User: The target is a MerR-type helix-turn-helix domain protein from Verrucomicrobiota.

Target sequence: MSETITISELASKFSLSRSTLLYYDRIGLLRPNKRTSTGHRRYEQEDYERLRLICALRKVGLSLQDVIMLLDEFTEPIQVRKMLQKRSMEVVHEMKLLEKQNLVLTDMISKLKHLKNSSQMVRNIWLMFRFADCEACSVKTEEATKIK

The starting design is a 66-residue minibinder: VPRIRRRSGRALRRLARRLLRMLYRDFAEAARRSPSASRDEIRRAFRLLANSPFVQALLEIARRPD

Computed backbone of the complex, before any changes:
Amino acid sequence: MSETITISELASKFSLSRSTLLYYDRIGLLRPNKRTSTGHRRYEQEDYERLRLICALRKVGLSLQDVIMLLDEFTEPIQVRKMLQKRSMEVVHEMKLLEKQNLVLTDMISKLKHLKNSSQMVRNIWLMFRFADCEACSVKTEEATKIK
Amino acid sequence: VPRIRRRSGRALRRLARRLLRMLYRDFAEAARRSPSASRDEIRRAFRLLANSPFVQALLEIARRPD
């Protein structure tokens, strides 16, 4: 049985466009090992495995240029490790930024829950969305306490 | 037009095997430096690493005969 697949079949399997695989061929990142007698590209298992690695590297946020460098003939394993370590540190930094955003959201949600049982709560929520400063939030907190 | 000197299949397999060896060494060292980690926690962490798309791609390449 044939061990080859077409460019369209390979692109579909990885959710890539056909034009992306044509570009990879043009720059030499992923060249098909075989062509049909009419010149159509045929990809073998080795090509599939190579593309799988390319996509795994792209999925962790490496740029195409980083992937090219990592897979270059003269790149040593230690250089690959350093690039991955650098990317990991960038991800950790991004996680800390997202954590700060989530803390703000959690605080906002908590304040809304404390105001959930009255026309006063609805009014205070409306004031929160209309004003930039937090003076309305302080007033609504005091009033919510009285209503209990 | 950029010219890329792509690794041969044999060279890529060598790279994949060396990367897997480095990752295993790094994991083993991290496990030794974490004395509070239980055996089950270490086993679970290893399975998560091994099942990642990156490690699975390396394993597929490394399995090919030379």
């Amino acid at each position: 049985m044939s061990e080859t697949i077409t460019i369209s079949e390979l692109a579909s399997k990885f959710s890539l466009s056909r034009s992306t695989l044509l570009y990879y061929d043009r720059i030499g990142l992923l060249r098909p090992n075989k062509r049909t007698s009419t010149g159509h590209r045929r990809y073998e298992q080795e090509d599939y495995e190579r593309l799988r690695l390319i996509c795994a590297l792209r999925k962790v946020g490496l740029s195409l240029q980083d992937v090219i460098m990592l897979l270059d003939e003269f790149t040593e394993p230690i250089q690959v490790r350093k690039m991955l370590q650098k990317r990991s540190m960038e991800v950790v930094h991004e996680m800390k930024l997202l954590e700060k955003q989530n803390l703000v959201l959690t605080d906002m949600i908590s304040k809304l829950k404390h105001l959930k049982n009255s026309s006063q709560m609805v009014r205070n929520i409306w004031l929160m969305f209309r004003f930039a400063d937090c003076e309305a939030c302080s007033v609504k907190t005091e009033e919510a306490t009285k209503i209990k | 037009v950029p010219r890329i000197r792509r690794r041969s299949g044999r060279a890529l397999r060598r790279l994949a095997r060396r990367l897997l060896r480095m990752l295993y060494r790094d994991f083993a060292e991290a496990a030794r430096r974490s004395p509070s980690a239980s055996r089950d926690e270490i086993r679970r962490a290893f399975r998560l690493l091994a099942n990642s798309p990156f490690v699975q791609a390396l394993l597929e390449i490394a399995r090919r005969p030379d």

What is the site like?

Reply: It spans helices and neighbouring loops, mixing charged and hydrophobic side chains. Every structure and binding outcome here is computed, not measured.

User: Each trial edits the best design so far, the parent. Should R7K, R18T, L58I and R64Q count as a gain of binding?

Reply: No, predicted binding is neutral. Neither design docks convincingly, so there are no contacts to interpret.

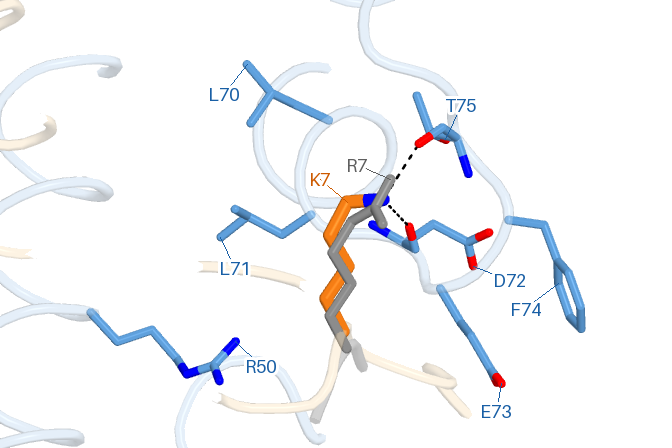
R7K near target Arg50 and Leu70 to Thr75, with the old side chain gray, the new one orange and target residues blue. Each close-up shows one of several predicted models, with close polar atoms joined by dashes; the description keeps to bonds found in a majority of the models.

User: Does A57G gain or lose affinity?

Reply: It loses predicted affinity. Glycine may loosen the binder's third helix, but both placements are uncertain.

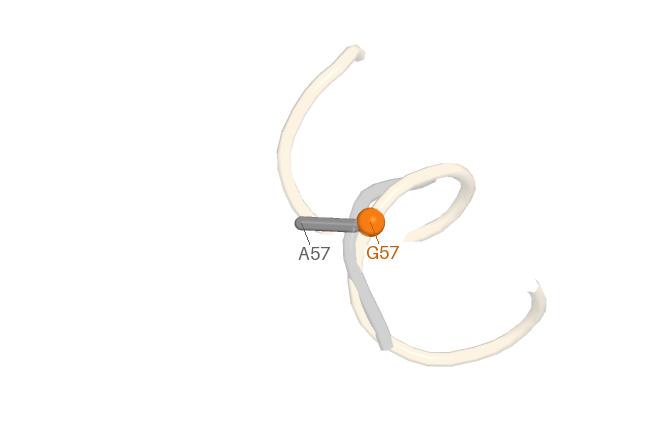
A57G, with the old binder laid onto the new pose and no target residue nearby.

User: Do R6Q and S8A improve or worsen binding?

Reply: They worsen it in the prediction. The binder's opening loop loses a charge and a hydroxyl, but no reliable pose shows why that matters.

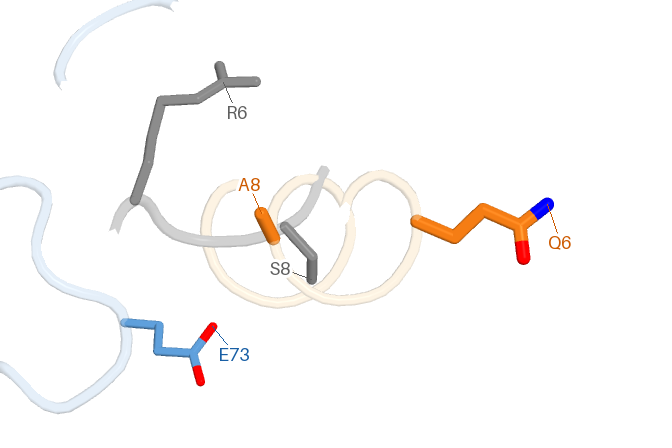
R6Q and S8A by target Glu73, with the old binder laid onto the new pose.

User: Would R5E, R7A and M22Q leave binding unaffected?

Reply: No, predicted binding drops. Docking remains unsettled, leaving the loss unexplained and the starting design as parent.

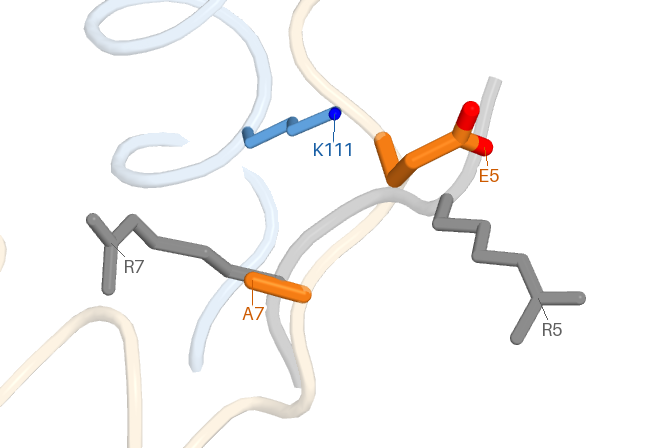
R7A and R5E with target Lys111, the old binder laid onto the new pose.

User: Do R7M and P53D make the binder stick better?

Reply: Yes, predicted binding improves, and a credible pose appears. Binder Met7 rests against target Leu71, Asp72 and Glu73, and its backbone hydrogen-bonds to target Arg50, whose charge may have repelled the old arginine. In the third helix, binder Asp53 forms a salt bridge with target Lys59. Either edit could be responsible, and both carry forward.

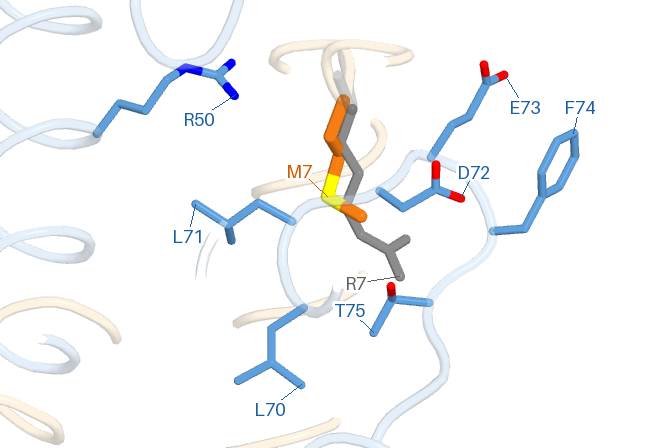
R7M beside target Arg50 and Leu70 to Thr75.

User: Is G9E a gain-of-binding edit?

Reply: No, it is predicted to lose binding, and the pose becomes uncertain. Binder Gly9, in the first helix, grazes target Glu46 and Arg50, so glutamate may crowd that spot or repel Glu46.

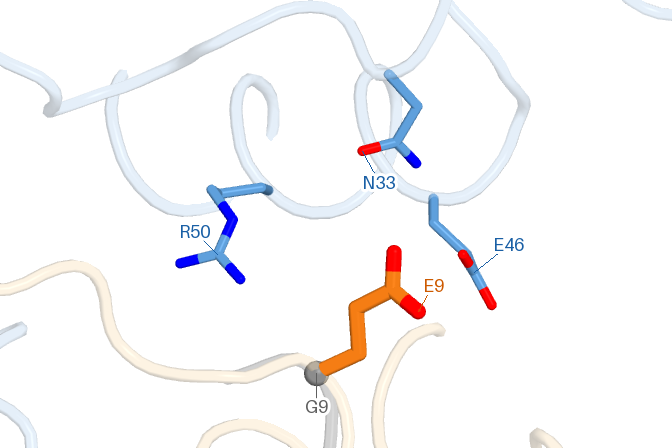
G9E near target Asn33, Glu46 and Arg50.

User: Do I4H, F54L and E60M gain or lose affinity?

Reply: They gain predicted affinity and join the parent. Binder Glu60 bonded to target Gln45 and Arg52 but sat near the like-charged Glu49. Methionine instead lies against target Tyr48, Glu49 and Arg52, plausibly relieving repulsion. Binder His4 keeps target Ile68 but loses Ile27, and binder Leu54 touches the target's leucines more lightly than phenylalanine did. No edit is isolated.

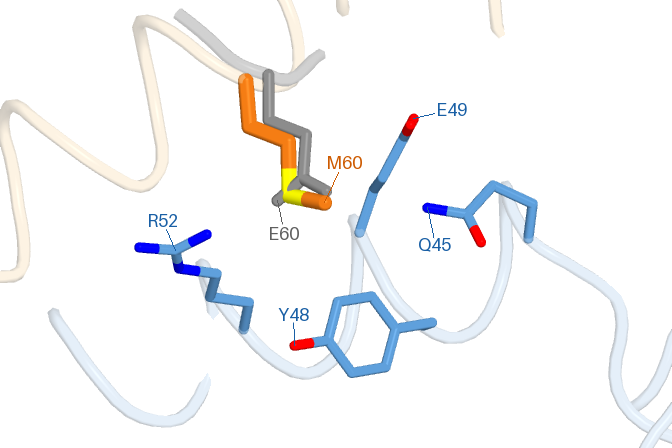
E60M among target Gln45, Tyr48, Glu49 and Arg52.

User: Do R3M, L54V and I61L improve or worsen binding?

Reply: Neither; the prediction looks neutral, so the parent stays. Binder Met3 removes a positive charge near target Arg31 but finds no lasting contact. Binder Val54 nestles against target Ala56 and Leu57, while binder Leu61 keeps isoleucine's contacts with target Glu49 and Leu53.

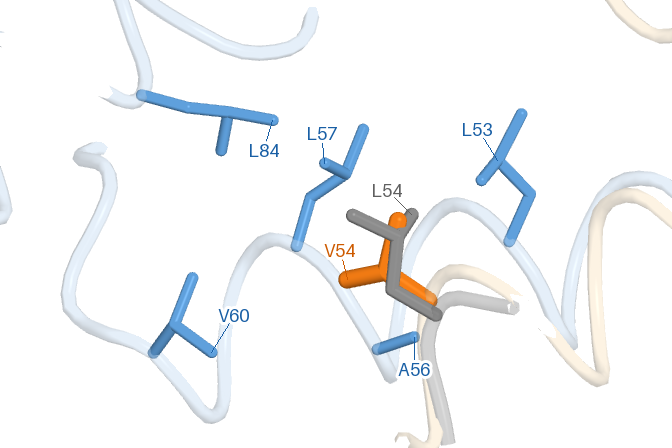
L54V among target Leu53, Ala56, Leu57, Val60 and Leu84.

User: Is binding unaffected by D26V?

Reply: No, predicted binding falls sharply, and no dependable pose remains. Binder Asp26, in the first helix, pairs with target Arg81. Valine cannot form that salt bridge, which suggests it is an anchor.

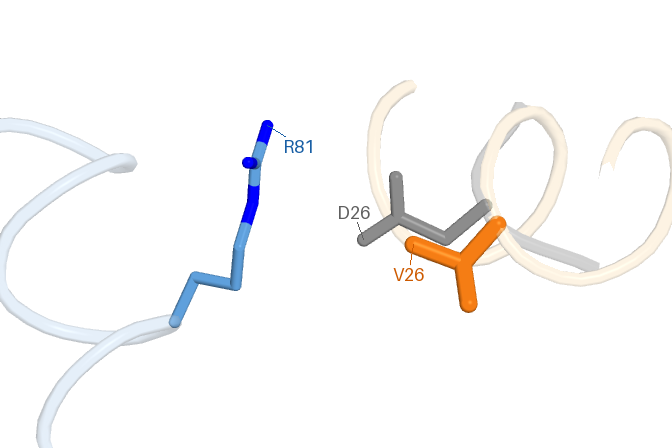
D26V by target Arg81, with the variant laid onto the earlier design's pose.

User: Does L23F make the binder stick better?

Reply: Yes, modelled binding improves, and the edit is kept. Binder Leu23 made no lasting target contact, whereas the larger ring reaches target Leu84. Binder Leu54 also settles against target Leu57, so the hydrophobic patch seems better covered.

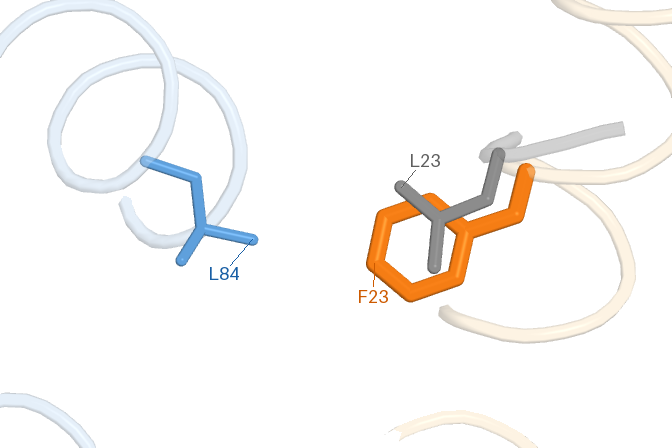
L23F beside target Leu84.

User: Should R21P count as a gain of binding?

Reply: Yes, it gains predicted binding and enters the parent. Neither side chain holds a target contact, but elsewhere binder Ser8 gains a hydrogen bond to target Glu73, and binder Arg13 a salt bridge to target Glu46. Proline usually disrupts helices and might reposition this first one, though that is a guess.

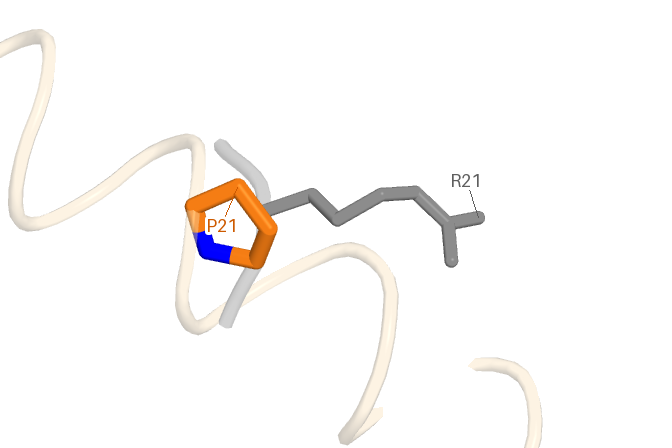
R21P, with no target residue close enough to draw.

User: Do G9T and L58I gain or lose affinity?

Reply: Neither; predicted affinity is conserved, and the parent stands. Binder Thr9 hydrogen-bonds to target Glu46, but binder Ile58 only brushes target Leu53, where leucine packed. Other contacts form as the two bonds that came with R21P vanish. Since threonine fits, G9E's trouble was perhaps charge or length.

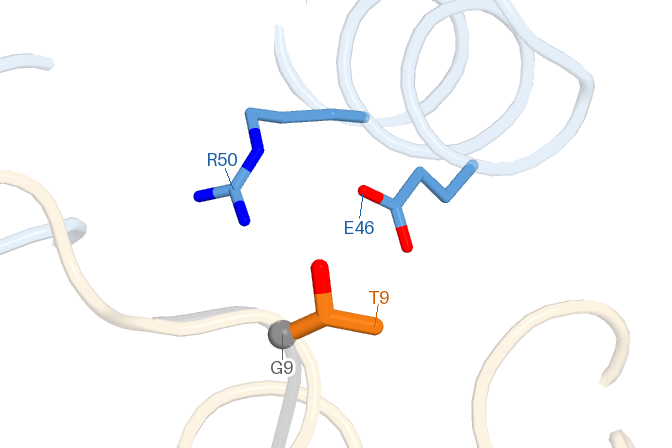
G9T beside target Glu46 and Arg50.

User: Do R6A, M7L, D26E and R64K improve or worsen binding?

Reply: They worsen predicted binding greatly. Yet binder Leu7 keeps methionine's contacts, and binder Glu26 and Lys64 still pair with target Arg81 and Glu49, respectively. What goes is binder Arg6's hydrogen bond to the target's Arg31 backbone, Arg64's contact with target Gln45 and Glu46, Arg5's with target Phe74, and Ser8's bonds to target Glu73. Binder Ala6 adds a backbone bond to target Gly28. The loop's grip may weaken, but no single edit can be blamed.

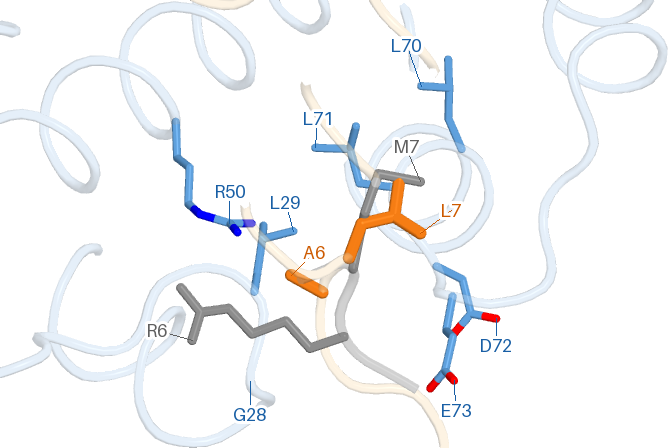
M7L and R6A near target Gly28, Leu29, Arg50 and Leu70 to Glu73.

User: Would A45G leave binding unaffected?

Reply: Yes, essentially unaffected in the prediction, and it is not adopted. This position in the binder's second helix holds no target contact either way, though binder Arg13 loses its bridge to target Glu46.

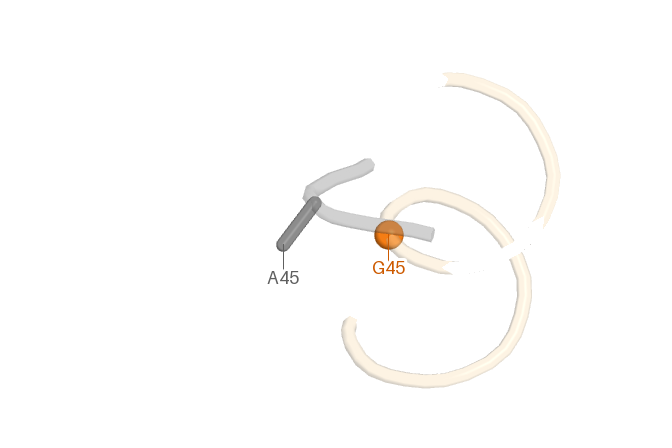
A45G, with no target residue close enough to draw.

User: Do A11S, D40A, A45G and L48Q make the binder stick better?

Reply: Yes, predicted binding improves, and all four carry forward. Binder Ala11 only skimmed target Glu73, while serine's hydroxyl hydrogen-bonds to it. The other three sit in the second helix without lasting target contacts. The new bond is a plausible cause, but A11S is never tried alone.

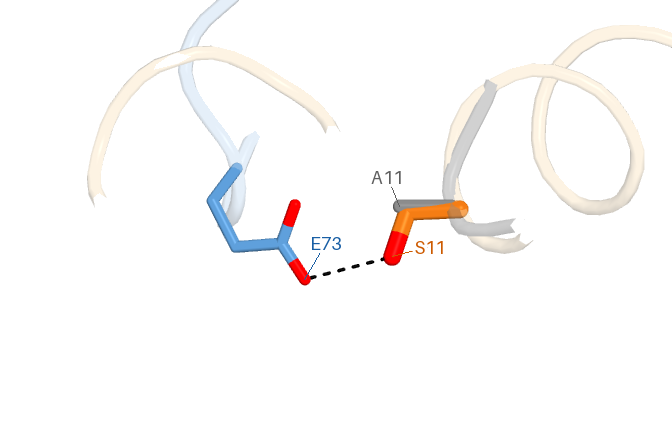
A11S beside target Glu73.

User: Are A57E and R64K a gain-of-binding pair?

Reply: No, they lose predicted binding heavily, and the pose becomes unreliable. Binder Ala57 fits against target Arg52 and Leu53, where glutamate may be too bulky and polar. Binder Arg64 touches target Glu46 and bridges to Glu49, which lysine may do less well. Their effects cannot be separated.

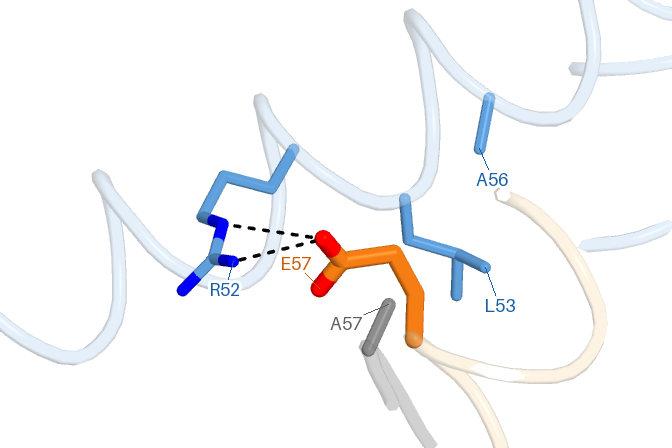
A57E near target Arg52, Leu53 and Ala56.

User: Which design is best overall?

Reply: The parent that gained A11S, D40A, A45G and L48Q. It is predicted to bind far better than the start, with a confident interface.

Final sequence: VPRHRRMSGRSLRRLARRLLPMFYRDFAEAARRSPSASRAEIRRGFRQLANSDLVQALLMIARRPD

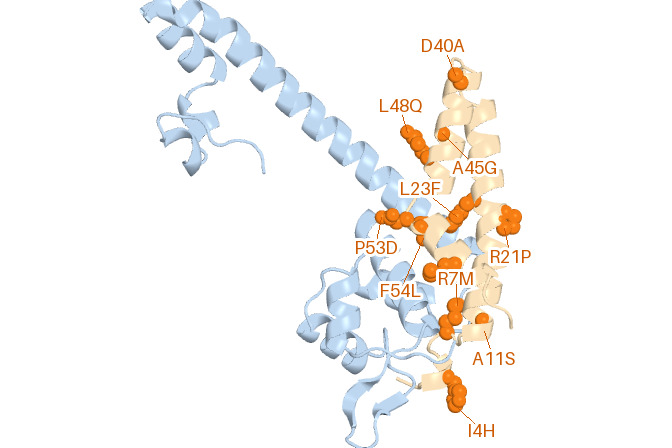
The final complex, with the target pale blue, the binder pale orange and side chains that differ from the start as orange spheres.

User: What does this target want from a binder?

Reply: The predictions favor hydrophobic packing bordered by matched charges. Binder Leu15, Leu19, Met22 and Phe23 cover the target's surface from Pro77 to Leu84, with an aromatic ring preferred to leucine at 23. Binder Leu54, Ala57, Leu58 and Ile61 cover target Leu53, Ala56 and Leu57, with uncharged Met60 beside target Glu49.

Binder Asp26, facing target Arg81, is the best-supported salt bridge. Binder Arg18, Asp53 and Arg64 add bridges to target Glu76, Lys59 and Glu49, respectively. Binder Met7 lies along the target's Leu71 to Glu73 stretch, while the small polar Ser8 and Ser11 bond to target Glu73.

On the binder, the predictions argue against valine at 26, glutamate at 9 and glycine at 57. Glutamate at 57 and lysine at 64 are also suspect, though each appears only alongside other edits.